# A nanobody against a 2'-5' RNA ligase family protein

The target is a protein of the 2'-5' RNA ligase family, and the sequence shown may be just one domain of it.

Target sequence: MYAIIATFDRVFTNKITELQNELTNVIGTNQLAGVEPHITLADYNELDVHLYTEKLGEFVAIQENMDAVTFPSVGIFPTNGTVFLAPTVTSELLKLHHSYHDYFKTFHDNPNSYYVPGKWVPHCTIANRLHTKQFLSVLEYIYEKFDFVTASIEKLKLIKVNYENGSAISSSILAEYNLKRMETSR

The site combines a helical surface (including Thr53, Gly57, Glu58, Ala61 and Ile62), a strand from Ile173 to Asn178, and the loops that follow each. The binder is a 121-residue nanobody, numbered sequentially rather than by an antibody scheme.

Starting nanobody: QVQLVESGGGSVQAGGSLRLSCAASGVTSSIFVMGWFRQAPGKQREFVAAIFPSDGSTYYADSVKGRFTITRDNAKNTMYLQMDSLKPEDTAVYYCNAGVRRSSITYYFYWGQGTQVTVSS

Here is the predicted structure of the unmutated complex.
Amino acid sequence: MYAIIATFDRVFTNKITELQNELTNVIGTNQLAGVEPHITLADYNELDVHLYTEKLGEFVAIQENMDAVTFPSVGIFPTNGTVFLAPTVTSELLKLHHSYHDYFKTFHDNPNSYYVPGKWVPHCTIANRLHTKQFLSVLEYIYEKFDFVTASIEKLKLIKVNYENGSAISSSILAEYNLKRMETSR
Amino acid sequence: QVQLVESGGGSVQAGGSLRLSCAASGVTSSIFVMGWFRQAPGKQREFVAAIFPSDGSTYYADSVKGRFTITRDNAKNTMYLQMDSLKPEDTAVYYCNAGVRRSSITYYFYWGQGTQVTVSS
């Protein structure tokens, strides 16, 4: 299984990584601890990686800069025990997602995907596989300890996710495009 | 370590033409794309045009198709943007951009410092 993810600046990444690690103390085991904070744009069952990577280079080359992404709230997906940071859904974020799917339309092979236009709930997962008491403990921790965060999207990454018994067990980066831009302080 | 230097900006009357240049220096053999972005005051930076050295293919924003032409001189590692039929809406700072392959899986984008284009009516 393959996914295309957006990843963030070092300051945000370090802050969320620390949060993921702190949540281990709250719930005993956090399977997101050590997982790079990200927003998923799309997933694929199968992929011609060489063709996709070439097209990804073309796509990234024409993308415009985004404003900072803010995470003013948290959300949950109860069915898989997920708590996530919810970004403000700006027109720029939606434009990135829609333009991605238009450009990569021919690669679409997952009709049940939650990452397609019209179904996409953009999110940065911080804990998953929680039962009810763990949910309550995580939400209490966030309410008391966590402040709003702002991030810059710095990279797009193609990852391969390996599953065993329906659980993600490992991932590898197949391509990484750095969107680093000149500072506006010319 | 890629450096990009834009030139050719200036002021012109509506309907006029300008030619922008972008000279690339440093480690240029890994460049897989060159292009132009622009930013008008109070607006977000927007894509203008790109050229891919491997096959010479080009891409243009809808707002400039038919008026702007991007070309590349491979021998000089220089890219050009011919801008014809200029409109006041084309007024912006124009940035050269290059995409560079840094490893088997990592790609970076480098930006020039920008050149001002002003189109008066």
């Amino acid at each position: 299984m393959y996914a295309i993810i957006a990843t963030f600046d070092r300051v945000f990444t370090n802050k969320i990584t620390e949060l993921q690690n702190e949540l281990t103390n709250v719930i005993g085991t956090n399977q997101l601890a050590g997982v790079e904070p990200h927003i998923t744009l799309a997933d694929y069952n199968e992929l011609d990686v060489h063709l996709y990577t070439e097209k990804l280079g073309e796509f990234v080359a024409i993308q415009e800069n985004m404003d900072a992404v803010t995470f003013p709230s948290v959300g949950i997906f109860p069915t898989n025990g997920t708590v996530f940071l919810a970004p403000t859904v700006t027109s720029e974020l939606l434009k990135l997602h829609h333009s991605y799917h238009d450009y990569f339309k021919t690669f679409h092979d997952n009709p049940n995907s939650y990452y397609v236009p019209g179904k996409w709930v953009p999110h940065c997962t911080i804990a998953n596989r929680l039962h009810t008491k763990q949910f309550l403990s995580v939400l209490e921790y966030i309410y008391e300890k966590f402040d709003f965060v702002t991030a810059s999207i710095e990279k797009l990454k193609l990852i391969k996710v390996n599953y065993e018994n329906g659980s993600a067990i490992s991932s590898s980066i197949l391509a990484e495009y750095n969107l680093k831009r000149m500072e506006t302080s010319r | 370590q890629v450096q990009l230097v834009e030139s050719g900006g200036g002021s012109v009357q509506a309907g006029g033409s300008l030619r922008l240049s972008c000279a690339a220096s440093g480690v240029t053999s890994s460049i897989f794309v060159m292009g132009w972005f622009r930013q008008a005051p109070g607006k977000q930076r927007e894509f203008v045009a790109a050229i891919f050295p491997s096959d010479g293919s080009t891409y243009y924003a809808d707002s400039v198709k038919g008026r702007f032409t991007i070309t590349r001189d491979n021998a000089k590692n220089t890219m050009y943007l011919q801008m014809d039929s200029l409109k006041p809406e084309d007024t912006a700072v124009y940035y050269c951009n290059a995409g560079v392959r840094r490893s088997s899986i990592t790609y970076y984008f480098y930006w020039g410092q920008g050149t001002q284009v002003t189109v008066s009516s």

Initially, the nanobody's CDR1, CDR2 and framework cover the helix, while CDR3 forms backbone hydrogen bonds with the strand. All structures and outcomes here are computed, not measured. Each variant is made from, and compared with, the template: the best design so far.

## Phe52Arg

The nanobody's Phe52, in CDR2, rests against the target's Glu58. With arginine there, it is predicted to bind more tightly. Arg52 keeps the contact and adds a salt bridge to Glu58, a likely source of the gain. This variant becomes the template.

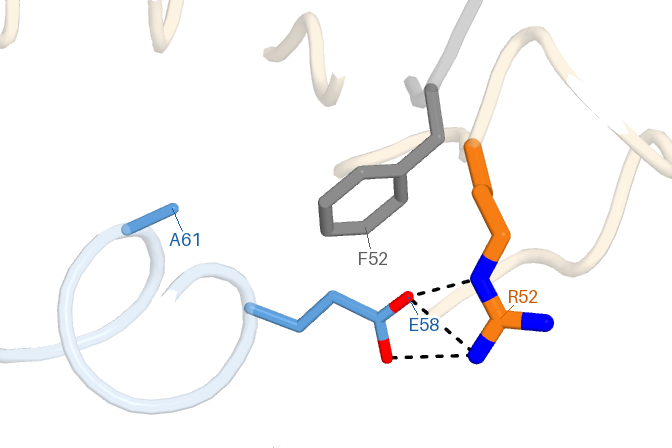
Phe52Arg near the target's Glu58 and Ala61, with the old side chain gray, the new one orange and target residues blue. Only one of the repeated predictions is pictured each time, with dashes for its possible hydrogen bonds; a bond that most other predictions lack is treated as absent in the text.

## Arg52Phe + Ile105Thr

The nanobody's Arg52 pairs with the target's Glu58, while Ile105 in CDR3 touches the target's Leu174 and shares a backbone hydrogen bond with Glu176. This variant is predicted to bind far more weakly. It has no reliable placement, and losing either the salt bridge or some hydrophobic surface could contribute.

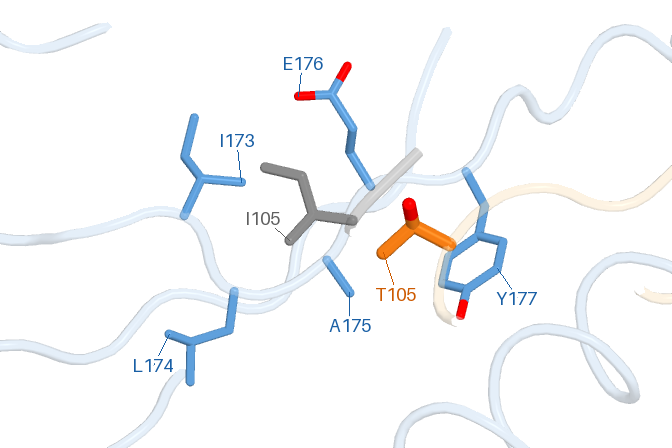
Ile105Thr beside the target strand from Ile173 to Tyr177.

## Phe109Gln

In the template, CDR3's Phe109 contacts the target's Val60, Ala61, Tyr177 and Arg181, and its backbone bonds to Met182. Glutamine gives much weaker predicted binding. The complex is too uncertain to interpret, but a flexible polar amide probably suits this largely nonpolar patch poorly.

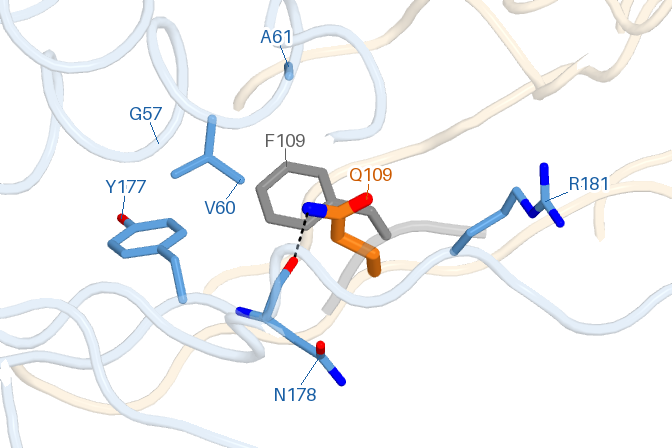
Phe109Gln near the target's Val60, Ala61, Tyr177 and Arg181.

## Arg52Phe + Tyr108Asp + Phe109His

These substitutions replace the nanobody's salt-bridging Arg52, its Tyr108, which touches the target's Asn178 and Met182, and its Phe109 over the nonpolar patch. The combination is predicted to bind far more weakly. No dependable arrangement emerges, and no single substitution can be blamed.

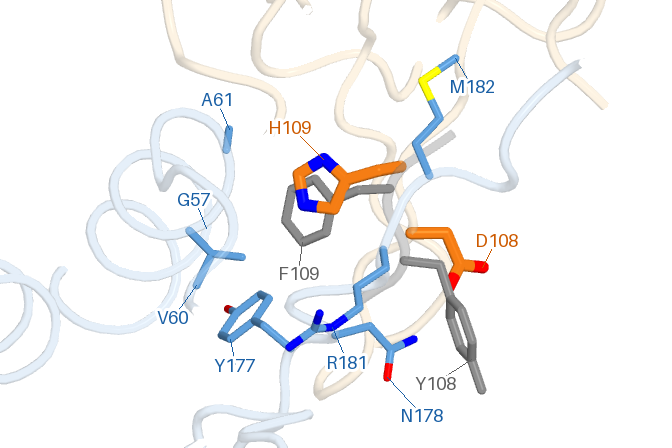
Tyr108Asp and Phe109His near the target's Val60, Ala61, Asn178 and Met182.

## Ile105Thr

Here only the nanobody's Ile105, against the target's Leu174, changes. Predicted binding is much weaker, and the placement is again uncertain. Threonine is similarly branched but smaller and more polar, so this template probably depends on isoleucine's hydrophobic contact.

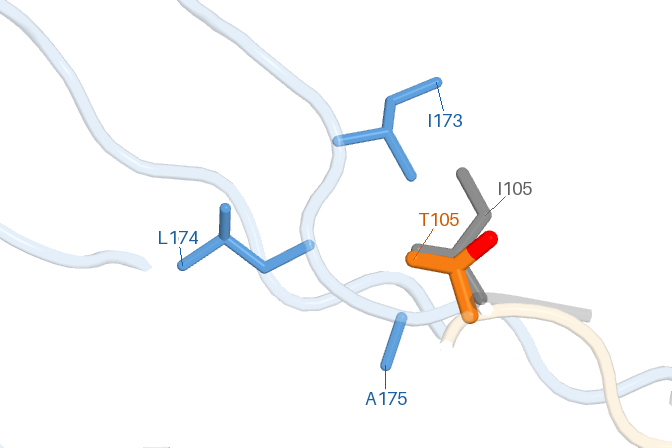
Ile105Thr with the target's Ile173, Leu174 and Ala175.

## Val33Ala + Arg52Phe

CDR1's Val33 lies against the target's Ala61, and the nanobody's Arg52 pairs with the target's Glu58. The variant is predicted to bind more tightly and becomes the template. Ala33 only grazes the target's Ala61, while Phe52 now reaches both Glu58 and Ala61. The nanobody's Phe32 also gains contact with the target's Tyr177.

This design differs from the start only by Val33Ala, so that substitution explains its predicted advantage over the start. A smaller side chain may let neighboring rings settle closer to the helix.

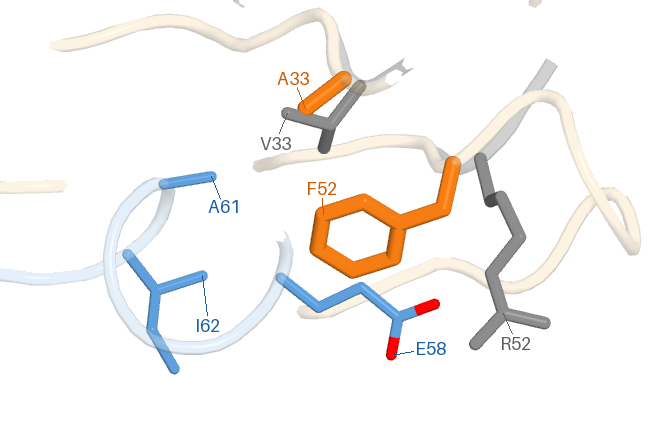
Val33Ala and Arg52Phe near the target's Glu58, Ala61 and Ile62.

## Phe32Tyr

CDR1's Phe32 sits against the target's Gly57 and Tyr177. Adding a hydroxyl makes the predicted binding far weaker. Tyr32 touches the same residues, so the contacts do not explain the loss.

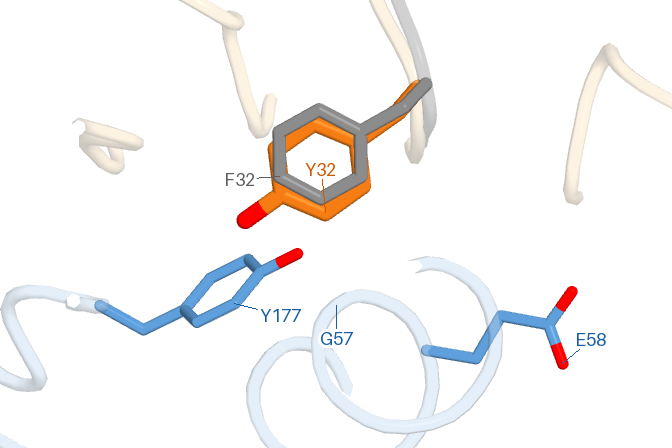
Phe32Tyr near the target's Gly57, Glu58 and Tyr177.

## Phe109His

In this template, the nanobody's Phe109 covers the target's Val60 and Ala61. The histidine variant is predicted to bind much more weakly. His109 keeps those neighbors, but its polar ring plausibly matches their hydrocarbon side chains less well.

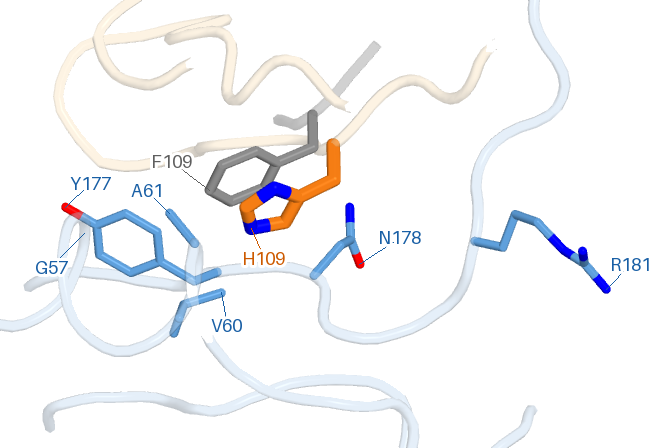
Phe109His near the target's Val60, Ala61 and Tyr177.

## Phe32Leu + Ile105Asn

The nanobody's Phe32 meets the target's Gly57 and Tyr177, and its Ile105 now touches the target's Ile173 as well as Leu174. Replacing both gives far weaker predicted binding, without a trustworthy placement. Losing the flat ring, putting an amide beside hydrophobic residues, or both could be responsible.

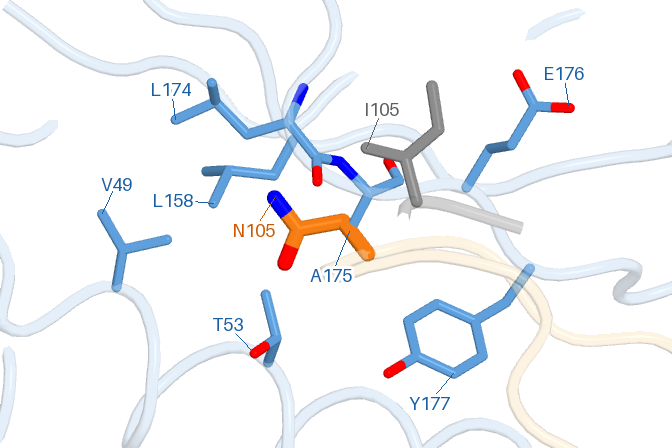
Ile105Asn, laid onto the template's pose, near the target's Leu174, Glu176 and Tyr177.

## Phe109Ser

Serine replaces the nanobody's ring over the target's Val60 and Ala61. The variant is predicted to bind far more weakly, and its position is unresolved. As with glutamine and histidine, a polar side chain seems a poor partner for this patch.

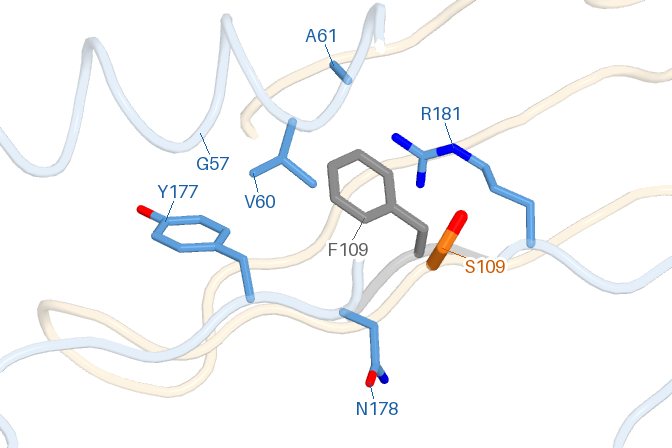
Phe109Ser, laid onto the template's pose, near the target's Val60, Ala61 and Tyr177.

## Phe32Tyr + Ala33Val + Arg102Val

The nanobody's Phe32 contacts the target's Gly57 and Tyr177, its Ala33 skims the target's Ala61, and its Arg102 in CDR3 has no consistent partner. Much weaker binding is predicted, with no reliable complex. Tyr32 and Val33 have each fared worse before, so little can be concluded about Val102.

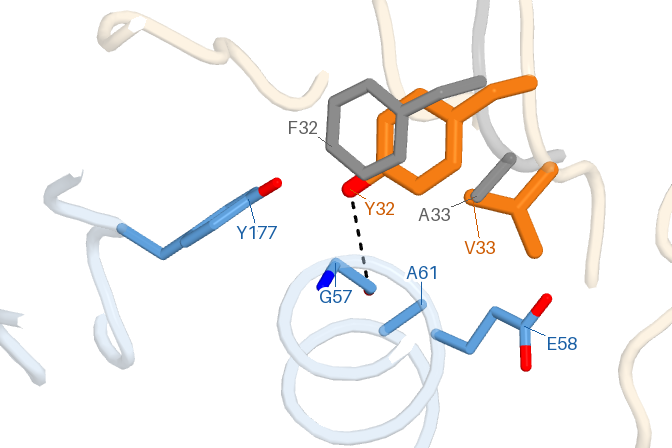
Phe32Tyr and Ala33Val near the target's Gly57, Ala61 and Tyr177.

## Phe32Ser

This substitution removes the nanobody's ring from the target's Gly57 and Tyr177. The variant is predicted to bind more weakly. Ser32 makes no lasting contact, and the nanobody's Gln44 loses its hydrogen bond to the target's Asp67, although its Ser54 gains one to the target's Glu58. Lost contact plausibly matters, but tyrosine cost more, so size alone cannot explain this position.

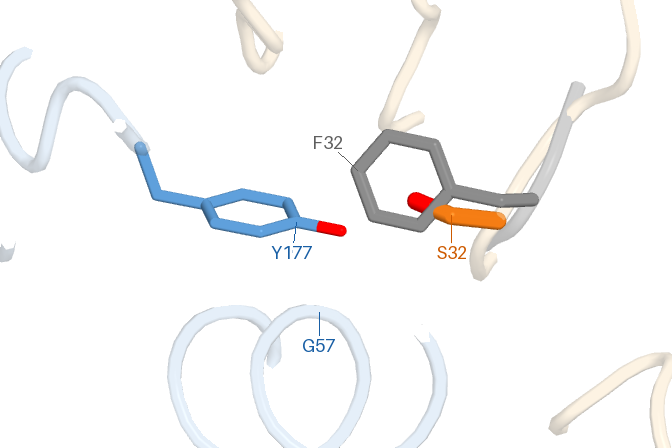
Phe32Ser with the target's Gly57 and Tyr177.

## Phe32Tyr + Ile105Thr + Tyr108Asp

The nanobody's Phe32 touches the target's Gly57 and Tyr177, its Ile105 touches Ile173 and Leu174, and its Tyr108 only brushes Asn178. This variant is predicted to bind about as tightly as the template, which is retained. Tyr32 keeps its partners, Thr105 loses the target's Ile173, and Asp108 hydrogen-bonds to the target's Asn178. That bond may offset two substitutions that were each costly alone.

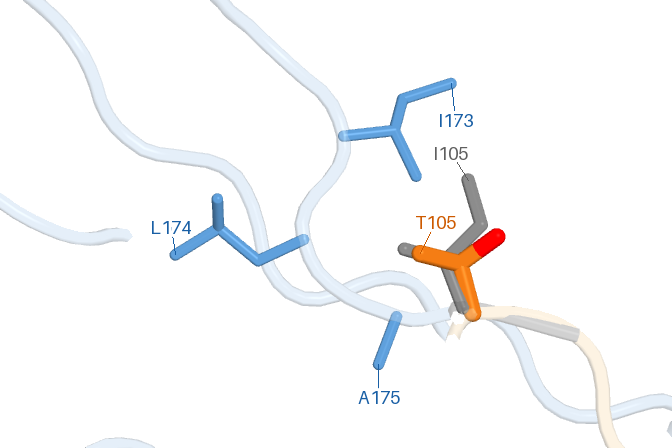
Ile105Thr beside the target's Ile173, Leu174 and Ala175.

## Phe32Tyr + Ser104Asp + Ile105Thr

The nanobody's Phe32 and Ile105 change again, at the helix and strand respectively, along with Ser104 in CDR3, which makes no stable contact. Predicted binding is far weaker. Tyr32 loses the target's Tyr177, Thr105 loses the target's Ile173, and Asp104 finds no partner, so this aspartate offers no evident compensation.

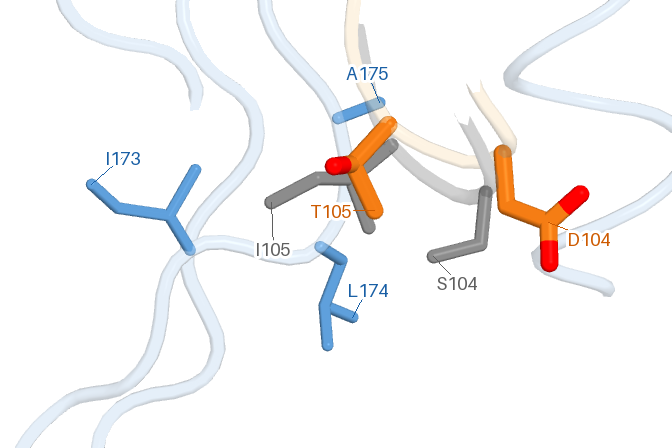
Ser104Asp and Ile105Thr near the target's Ile173, Leu174 and Ala175.

## Phe32Tyr + Ile105Thr

Only the nanobody's Phe32, by the target's Gly57 and Tyr177, and its Ile105, by Ile173 and Leu174, are replaced. The pair is predicted to bind much more weakly. Tyr32 keeps its contacts, while Thr105 again loses the target's Ile173. The same pair with Asp108 matched the template, which isolates Tyr108Asp as a large predicted benefit in this background.

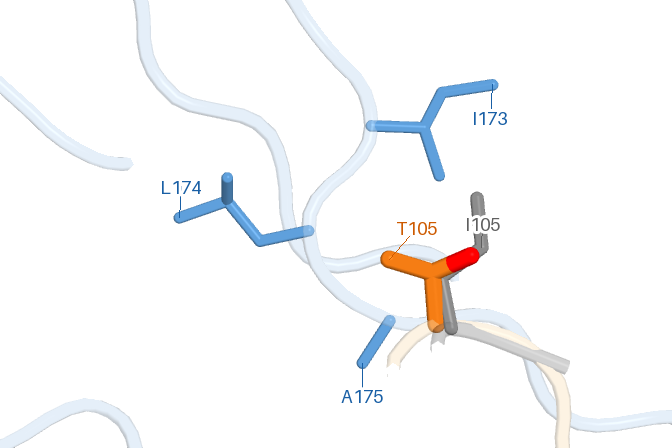
Ile105Thr next to the target's Ile173, Leu174 and Ala175.

## Phe32Tyr + Pro53Thr + Tyr108Asp

The nanobody's Phe32 lies on the target's Gly57 and Tyr177, its Pro53 in CDR2 has no regular contact, and its Tyr108 grazes the target's Asn178. The variant is predicted to bind more tightly, and all three substitutions enter the template. Tyr32 keeps its partners, the nanobody's Thr53 makes no lasting contact, and Asp108 again hydrogen-bonds to the target's Asn178. Gaining that bond while keeping Ile105 is a plausible explanation, though Pro53Thr may also contribute.

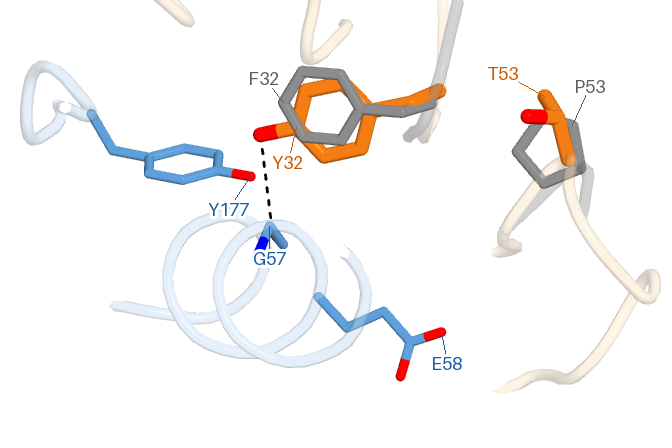
Phe32Tyr and Pro53Thr near the target's Gly57, Glu58 and Tyr177.

## Arg102Thr + Phe109His

The nanobody's Arg102 still lacks a consistent partner, but its Phe109 now lies against the target's Asn178, Leu179 and Lys180 instead of Val60 and Ala61. Tighter binding is predicted, and both substitutions are kept. His109 retains these neighbors and hydrogen-bonds to the backbone of the target's Leu179, while Thr102 makes no stable contact. These more polar surroundings may explain why histidine is now acceptable, although the two substitutions cannot be separated.

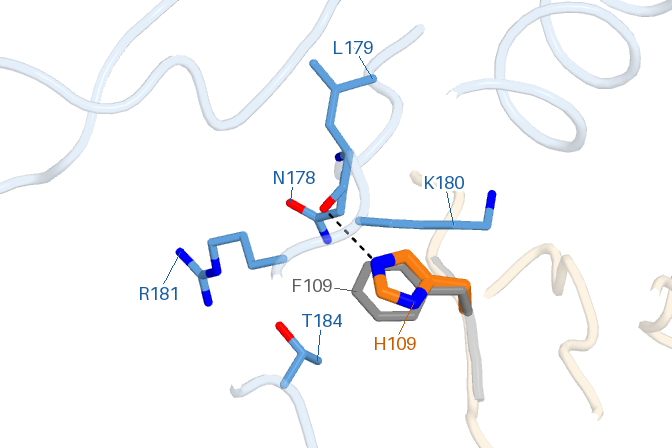
Phe109His near the target's Asn178, Leu179 and Lys180.

## The resulting design

The best design carries Phe32Tyr + Val33Ala + Pro53Thr + Arg102Thr + Tyr108Asp + Phe109His. It is predicted to bind far more tightly than the start, with a confidently modelled interface.

Final nanobody: QVQLVESGGGSVQAGGSLRLSCAASGVTSSIYAMGWFRQAPGKQREFVAAIFTSDGSTYYADSVKGRFTITRDNAKNTMYLQMDSLKPEDTAVYYCNAGVRTSSITYDHYWGQGTQVTVSS

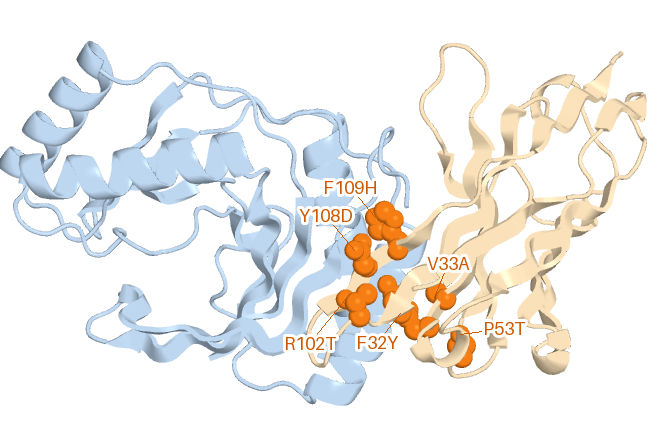
The final complex, with the target pale blue, the nanobody pale orange and side chains that differ from the start as orange spheres.

## What this target wants

Along the target's strand, the predictions favor a CDR3 whose backbone pairs with Glu176 and Asn178 through nanobody positions 105 and 107. They favor hydrophobic Ile105 against the target's Ile173 and Leu174, and Asp108 hydrogen-bonded to its Asn178. The nanobody's Tyr107, never varied, bridges the target's Thr53 and Tyr177.

At the helix, they favor a small residue at nanobody position 33 and an aromatic ring at 32, over the target's Gly57 and Tyr177. The nanobody's Phe47, Phe52 and Tyr59 cover the target's Ile62. Arg52 can pair with the target's Glu58, but the best design does without it.

The predictions argue against shrinking nanobody position 32, making 105 polar, or placing a polar residue at 109 while it faces the target's Val60 and Ala61. Context matters: Tyr32 is tolerated only in variants that also carry Asp108, and His109 only where it can reach the backbone of the target's Leu179.